Designing a nanobody against a bacterial ADP-ribosyltransferase family protein

A binding site made largely of strands and loops poses a double chemical problem. Its backbone groups need hydrogen-bond partners in exchange for the water they lose, while its mixture of charged and nonpolar side chains must be matched in both chemistry and shape. Such a site was the subject here, on a bacterial HYD1 signature containing ADP-ribosyltransferase family protein, possibly a single domain of it.

Target sequence: MAEDTDKNENPETLYHYTNAEGQKAILESQKLKPSLKEQNPQDARYGDGQYLTDIKPNTKSKPQISRALVGLPYHGARFSHYIEIDVKDLDVQEGRKHVYVVKNDEDLDLSERIVSSGENTK

Starting nanobody: QVQLQESGGGLVQAGGSLRLSCTYSGQSYSILAMGWFRQAPGKERETVATIGAFGTRIQYADAVKGRFTISRDNAKDTVYLEMNSLKPEDTAVYYCASRNAGRGLGEYDNWGQGTQVTVSS

Backbone model:
Amino acid sequence: MAEDTDKNENPETLYHYTNAEGQKAILESQKLKPSLKEQNPQDARYGDGQYLTDIKPNTKSKPQISRALVGLPYHGARFSHYIEIDVKDLDVQEGRKHVYVVKNDEDLDLSERIVSSGENTK
Amino acid sequence: QVQLQESGGGLVQAGGSLRLSCTYSGQSYSILAMGWFRQAPGKERETVATIGAFGTRIQYADAVKGRFTISRDNAKDTVYLEMNSLKPEDTAVYYCASRNAGRGLGEYDNWGQGTQVTVSS
Repeated sequence: MAEDTDKNENPETLYHYTNAEGQKAILESQKLKPSLKEQNPQDARYGDGQYLTDIKPNTKSKPQISRALVGLPYHGARFSHYIEIDVKDLDVQEGRKHVYVVKNDEDLDLSERIVSSGENTK
Repeated sequence: QVQLQESGGGLVQAGGSLRLSCTYSGQSYSILAMGWFRQAPGKERETVATIGAFGTRIQYADAVKGRFTISRDNAKDTVYLEMNSLKPEDTAVYYCASRNAGRGLGEYDNWGQGTQVTVSS
């Protein structure tokens, strides 16, 4: 077996979870705003950028996603819908389990990056 | 479950054109990446073209660039492959497929039955 021609790479795609209205707005604008440390350090614990997850749709319930991403199960309504984003050639760093940051101080253009979208029905 | 049905295959002379269609169902809560694939006798199945959920992120195999066009109409749950300037080498069974979220980008889960395209010289 080839020992290590491949370092453990970050996932090829990552997910943004939001509610139905947020999903619609992002799909219409084709842009995802960054979290910026200067505006709110708690929203940018791992630096400026777009915060995404590797949690696959329909594998965790909304409260489980809320607990994984924000530490509390009560915010599940924010995690009902997903957009799958191709992060190829982006500066992606894992901050903690399930939390990834696309290092970026500007809006992320999604016009050539949206792979799939839908509702998390678990 | 997800069901996919190809149509539009047939026999055509070299230099001719065909338009394949793929209707899909069973994806009520998702808009998935889709693709066209082909398999000639004695060969492995190969990617022809893929397309993201909203008609972007389009990729083509080198052998078909400039001759084939993938598109989709989400209101009709249909993906198309417009094939122009056909060559005998394009002869194959053509399959439509969809990729469930969470798969690797090249891993397609749901497949149609296929439609034969035969290009005569």

The structures and binding effects all came from computation, so they were plausible estimates and never measurements. Residues are numbered sequentially along each chain, with no antibody numbering scheme.

The nanobody met the target with all three binding loops. Its CDR1 and CDR2 formed backbone hydrogen bonds with the target strand running from V115 to E119, while its CDR3 reached target residues including E12, Y15, K56 and E84. Each variant was made from the running best, initially the starting design, and compared with it.

1. Adding A to W at position 33 was predicted to make binding much weaker. This CDR1 alanine had only grazed target V115 and S116, and with tryptophan the binder could not be placed reliably. A large indole probably lacked room so close to the strand. The substitution was dropped.

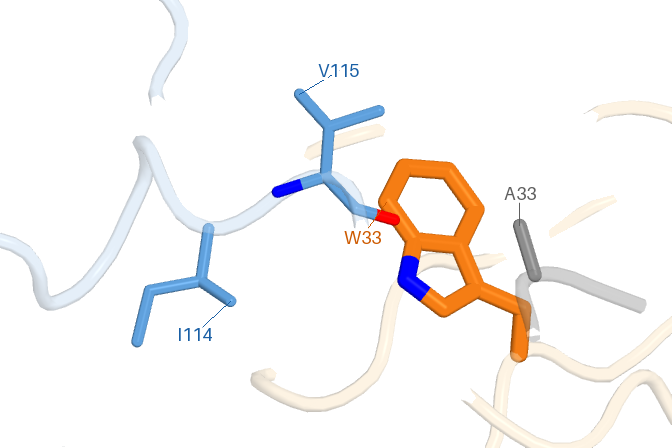
A to W at position 33 near target I114 and V115, with the old side chain gray, the new one orange and target residues blue. In every panel, a dashed line is a polar contact in that particular model; the discussion ignores those that don't recur across predictions.

2. Predicted affinity following I to L at position 31 and G to P at position 102 turned out far lower. Binder I31 had paired its backbone with target S117, and the backbone of G102, in CDR3, had hydrogen-bonded to target Y15 and K56. No dependable complex emerged. Proline lacks an amide hydrogen and restricts the backbone, which may have mattered, but the pair did not isolate it. Neither change was kept.

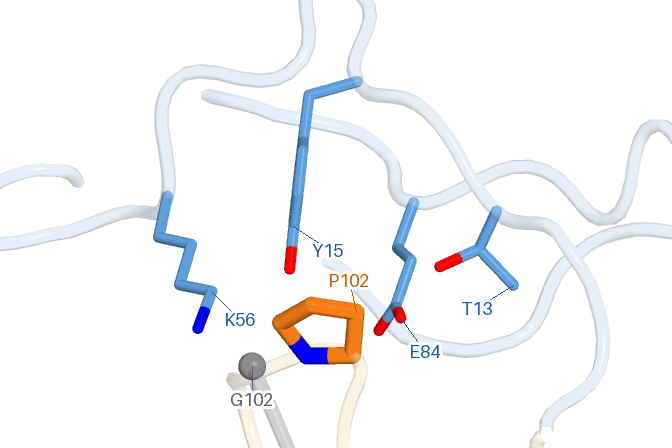
G to P at position 102, with target T13, Y15, K56 and E84.

3. With A to M at position 53 and R to V at position 57, computed affinity fell sharply. In CDR2, A53 had shared a backbone hydrogen bond with target V115 and rested against S116. Binder R57 had formed a salt bridge with target D86 and lain along E112, R113 and V115. The variant's binding mode was uncertain. Valine could not supply the charge, and methionine needed more space, so either could have been responsible. Both were discarded.

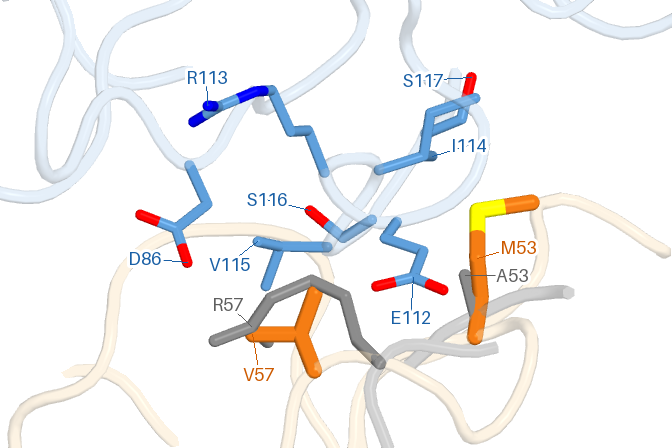
R to V at position 57 and A to M at position 53, with target D86 and E112 through S117.

4. Once A to Y at position 53 and F to W at position 54 were introduced, the nanobody became a much weaker binder in the prediction. Binder F54 had touched target L27, I114 and S117, next to the strand-bound A53. Enlarging both neighbours may have crowded CDR2 off the strand, though there was no trustworthy arrangement in which to check this. The running best was unchanged.

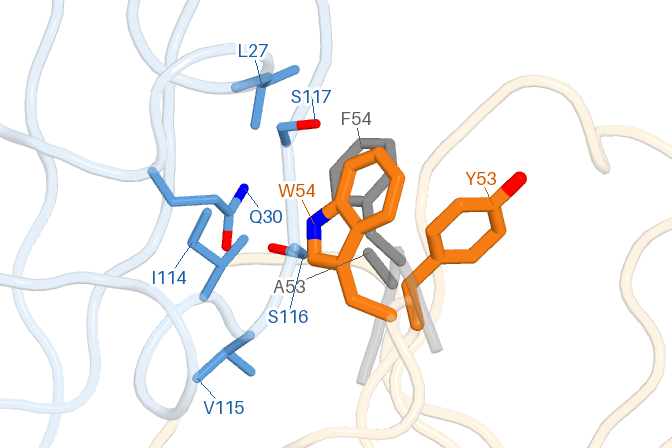
F to W at position 54 and A to Y at position 53, with target L27, Q30 and I114 through S117.

5. Following I to V at position 31 and R to T at position 57, the binder was expected to hold the target far less tightly. Its placement became doubtful. Valine could in principle have kept the backbone bond to target S117, whereas short, neutral threonine could not replace the salt bridge to D86. That made position 57 a plausible but unproven cause, and the pair was set aside.

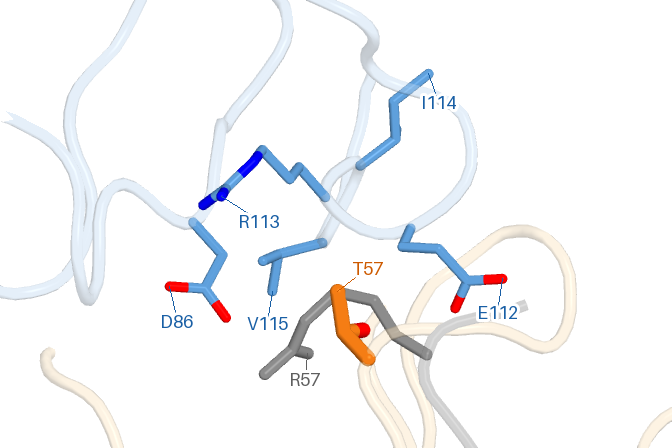
R to T at position 57, with target D86 and E112 through V115.

6. Adding A to M at position 53 alone was predicted to weaken binding greatly. No reliable complex formed, so this substitution was damaging even with binder R57 intact. Together with the tyrosine variant, it suggested that the side chain facing target S116 had to be small for the backbone to reach V115. Alanine stayed.

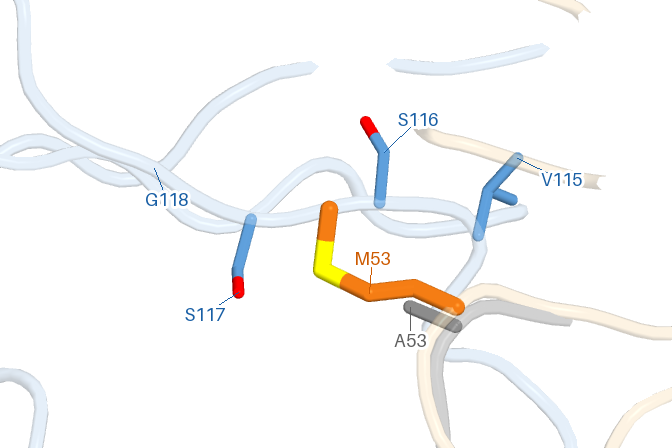
A to M at position 53, laid onto the earlier design's pose, with target V115 through G118.

7. Modelled affinity following L to F at position 32 turned out much lower. This CDR1 leucine had made only marginal contact with target V115 and S116, and the phenylalanine variant had no well-defined position on the target. Such slight contacts did not explain the loss, although a rigid ring might have disturbed the loop's own shape. Leucine was retained.

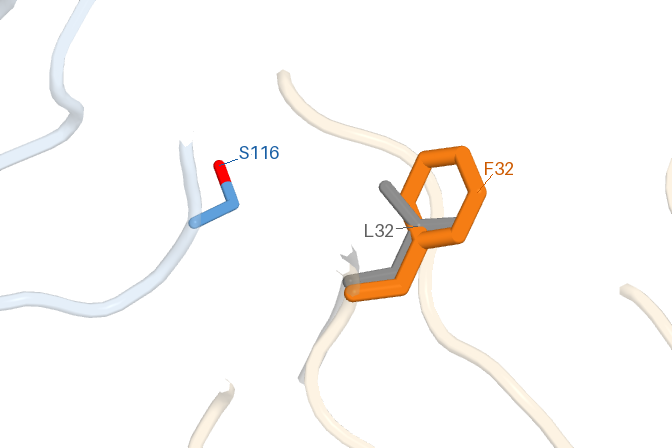
L to F at position 32, with target S116.

8. With Y to W at position 29, predicted affinity fell steeply. Binder Y29, in CDR1, had made a backbone hydrogen bond with target E119 and leaned on E119 and T121. Tryptophan left the docking unresolved, perhaps because its broader ring was hard to fit while the backbones stayed paired. It was not carried forward.

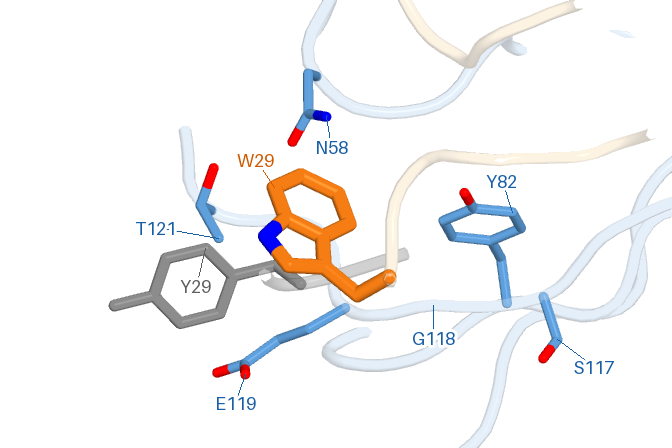
Y to W at position 29, laid onto the earlier design's pose, with target N58, Y82, S117 through E119 and T121.

9. Once S to T at position 30 and R to K at position 57 were introduced, the model indicated a far weaker binder. Binder S30 had hydrogen-bonded to target Y82, and R57 had paired with D86. Although the hydroxyl and the positive charge were both conserved, no credible complex resulted. Threonine's extra methyl or the loss of arginine's flat guanidinium group could have mattered, but their effects were not separated. Both were dropped.

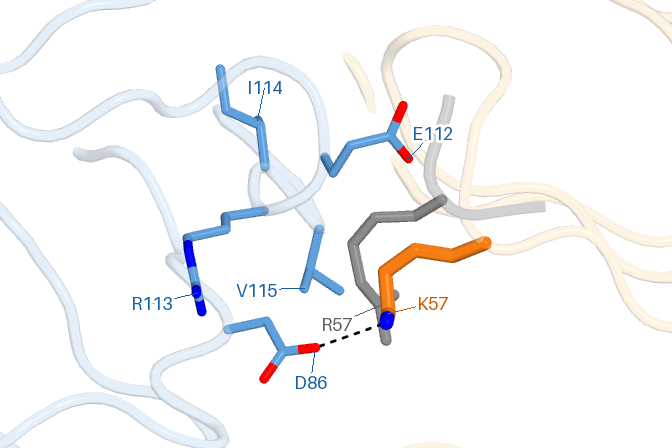
R to K at position 57, with target D86 and E112 through V115.

10. Following A to E at position 33, the nanobody was predicted to bind much less tightly. Alanine's light contact with target V115 and S116 gave way to an uncertain placement. Glutamate and tryptophan differ greatly in chemistry but both exceed alanine in size, so limited space was the simplest shared explanation. Burying a charge may have added to the cost. Alanine again remained.

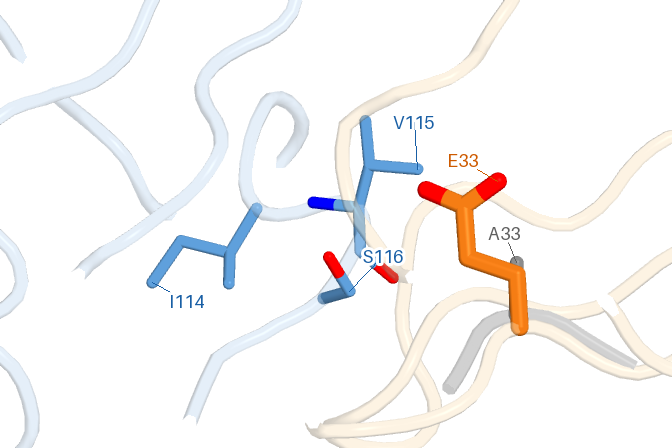
A to E at position 33, laid onto the earlier design's pose, with target I114, V115 and S116.

11. Adding I to L at position 31 by itself was expected to make binding weaker. Leucine preserved the backbone bond to target S117, and binder T56 even gained a contact with target E112, so the contacts did not account for the decline. The loss was smaller than in variant 2, implying that proline at position 102 had done further harm there. The starting design remained the running best.

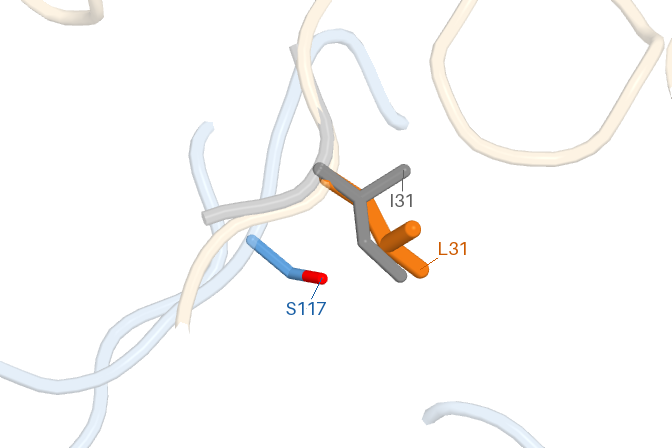
I to L at position 31, with target S117.

12. Computed affinity following Y to T at position 29 and I to T at position 31 turned out higher. Both backbone bonds survived, from binder T29 to target E119 and from T31 to S117. Binder T29 still touched target T121, though it no longer lay against E119. Threonine is compact, polar and comfortable in an extended backbone, which may have suited this polar stretch of strand. Neither substitution could be credited alone, and the pair became the running best.

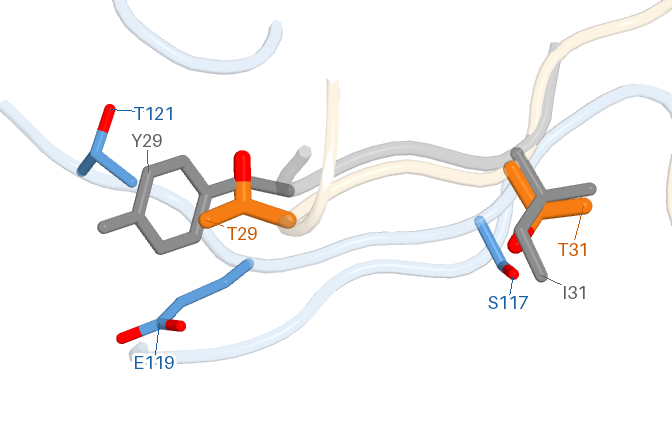
Y to T at position 29 and I to T at position 31, with target S117, E119 and T121.

13. With G to V at position 52, modelled affinity fell far below that of the running best. This CDR2 glycine had just brushed target I114 and V115, and with valine the binder's position could no longer be trusted. A branched side chain may have obstructed the approach to the strand or strained a conformation open to glycine. Glycine was kept.

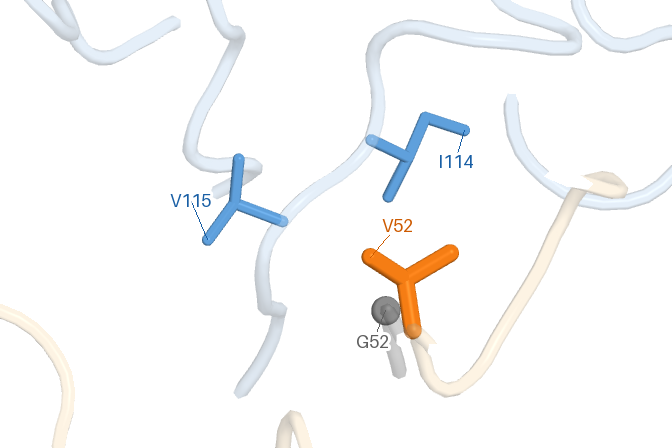
G to V at position 52, with target I114 and V115.

14. Once A to S at position 101 was introduced, the nanobody became a much weaker predicted binder. This CDR3 alanine had nestled against target P57 and Y82, whereas serine gave no convincing complex. A hydroxyl between those rings might have lost its water without finding a partner. The substitution was discarded.

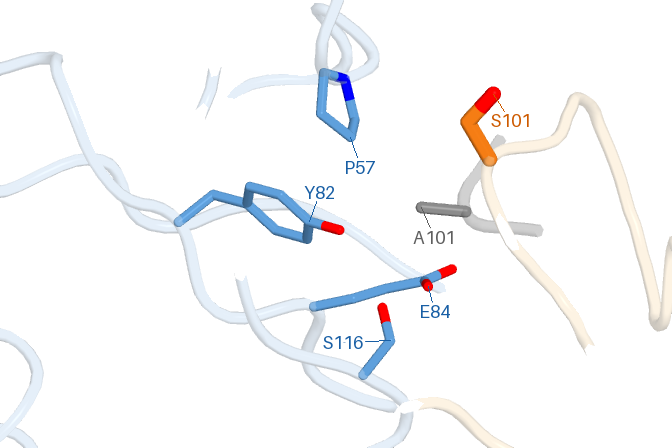
A to S at position 101, with target P57, Y82, E84 and S116.

15. Following F to V at position 54, the binder was predicted to hold the target more tightly. In the running best, F54 had touched target L27, whereas valine lay against I114. Nearby, binder T56 gained a hydrogen bond to target Q30 but stopped packing against S111, and binder R57 lost its backbone hydrogen bond to target E112. A smaller nonpolar side chain may have let CDR2 settle more comfortably despite those losses. Valine was carried forward.

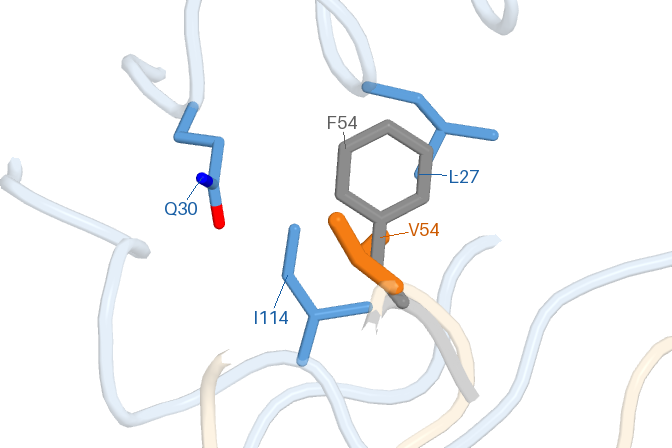
F to V at position 54, with target L27, Q30 and I114.

The best design overall combined Y to T at position 29, I to T at position 31 and F to V at position 54. It was predicted to bind far more tightly than the starting design, with a confidently modelled interface.

Final nanobody: QVQLQESGGGLVQAGGSLRLSCTYSGQSTSTLAMGWFRQAPGKERETVATIGAVGTRIQYADAVKGRFTISRDNAKDTVYLEMNSLKPEDTAVYYCASRNAGRGLGEYDNWGQGTQVTVSS

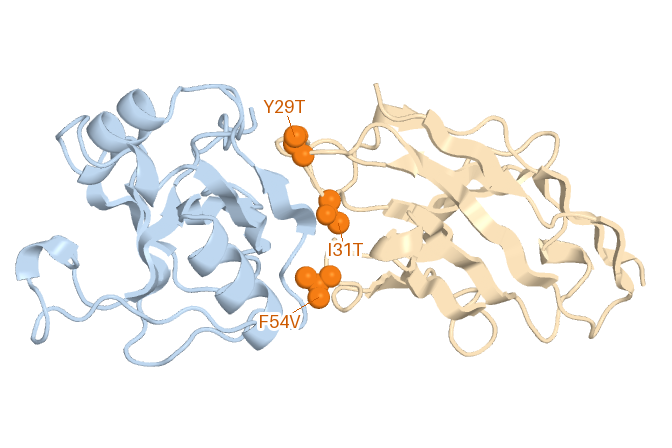
The whole final complex, with the target pale blue, the binder pale orange and the side chains that differ from the start as orange spheres.

The predictions favored a binder whose backbone lay close along the target's strand, with binder T29 bonded to E119, T31 to S117, and A33 and A53 to V115. Compact side chains suited this arrangement: threonines at 29 and 31 as a pair, alanines at 33 and 53, glycine at 52 and valine at 54 against target I114. Binder T56 added hydrogen bonds to target Q30 and the backbone of S111.

Around the strand, the favored design paired binder R57 with target D86 and binder R99 with target E84, although R57 was never changed alone and R99 was never varied. In CDR3, it kept small, nonpolar A101 against target P57 and Y82, G102 bonded to Y15 and K56, and untested L105 against E12, T13 and V115. The predictions argued against larger side chains at binder positions 29, 32, 33, 52 and 53, leucine at 31, serine at 101 and, less directly, proline at 102.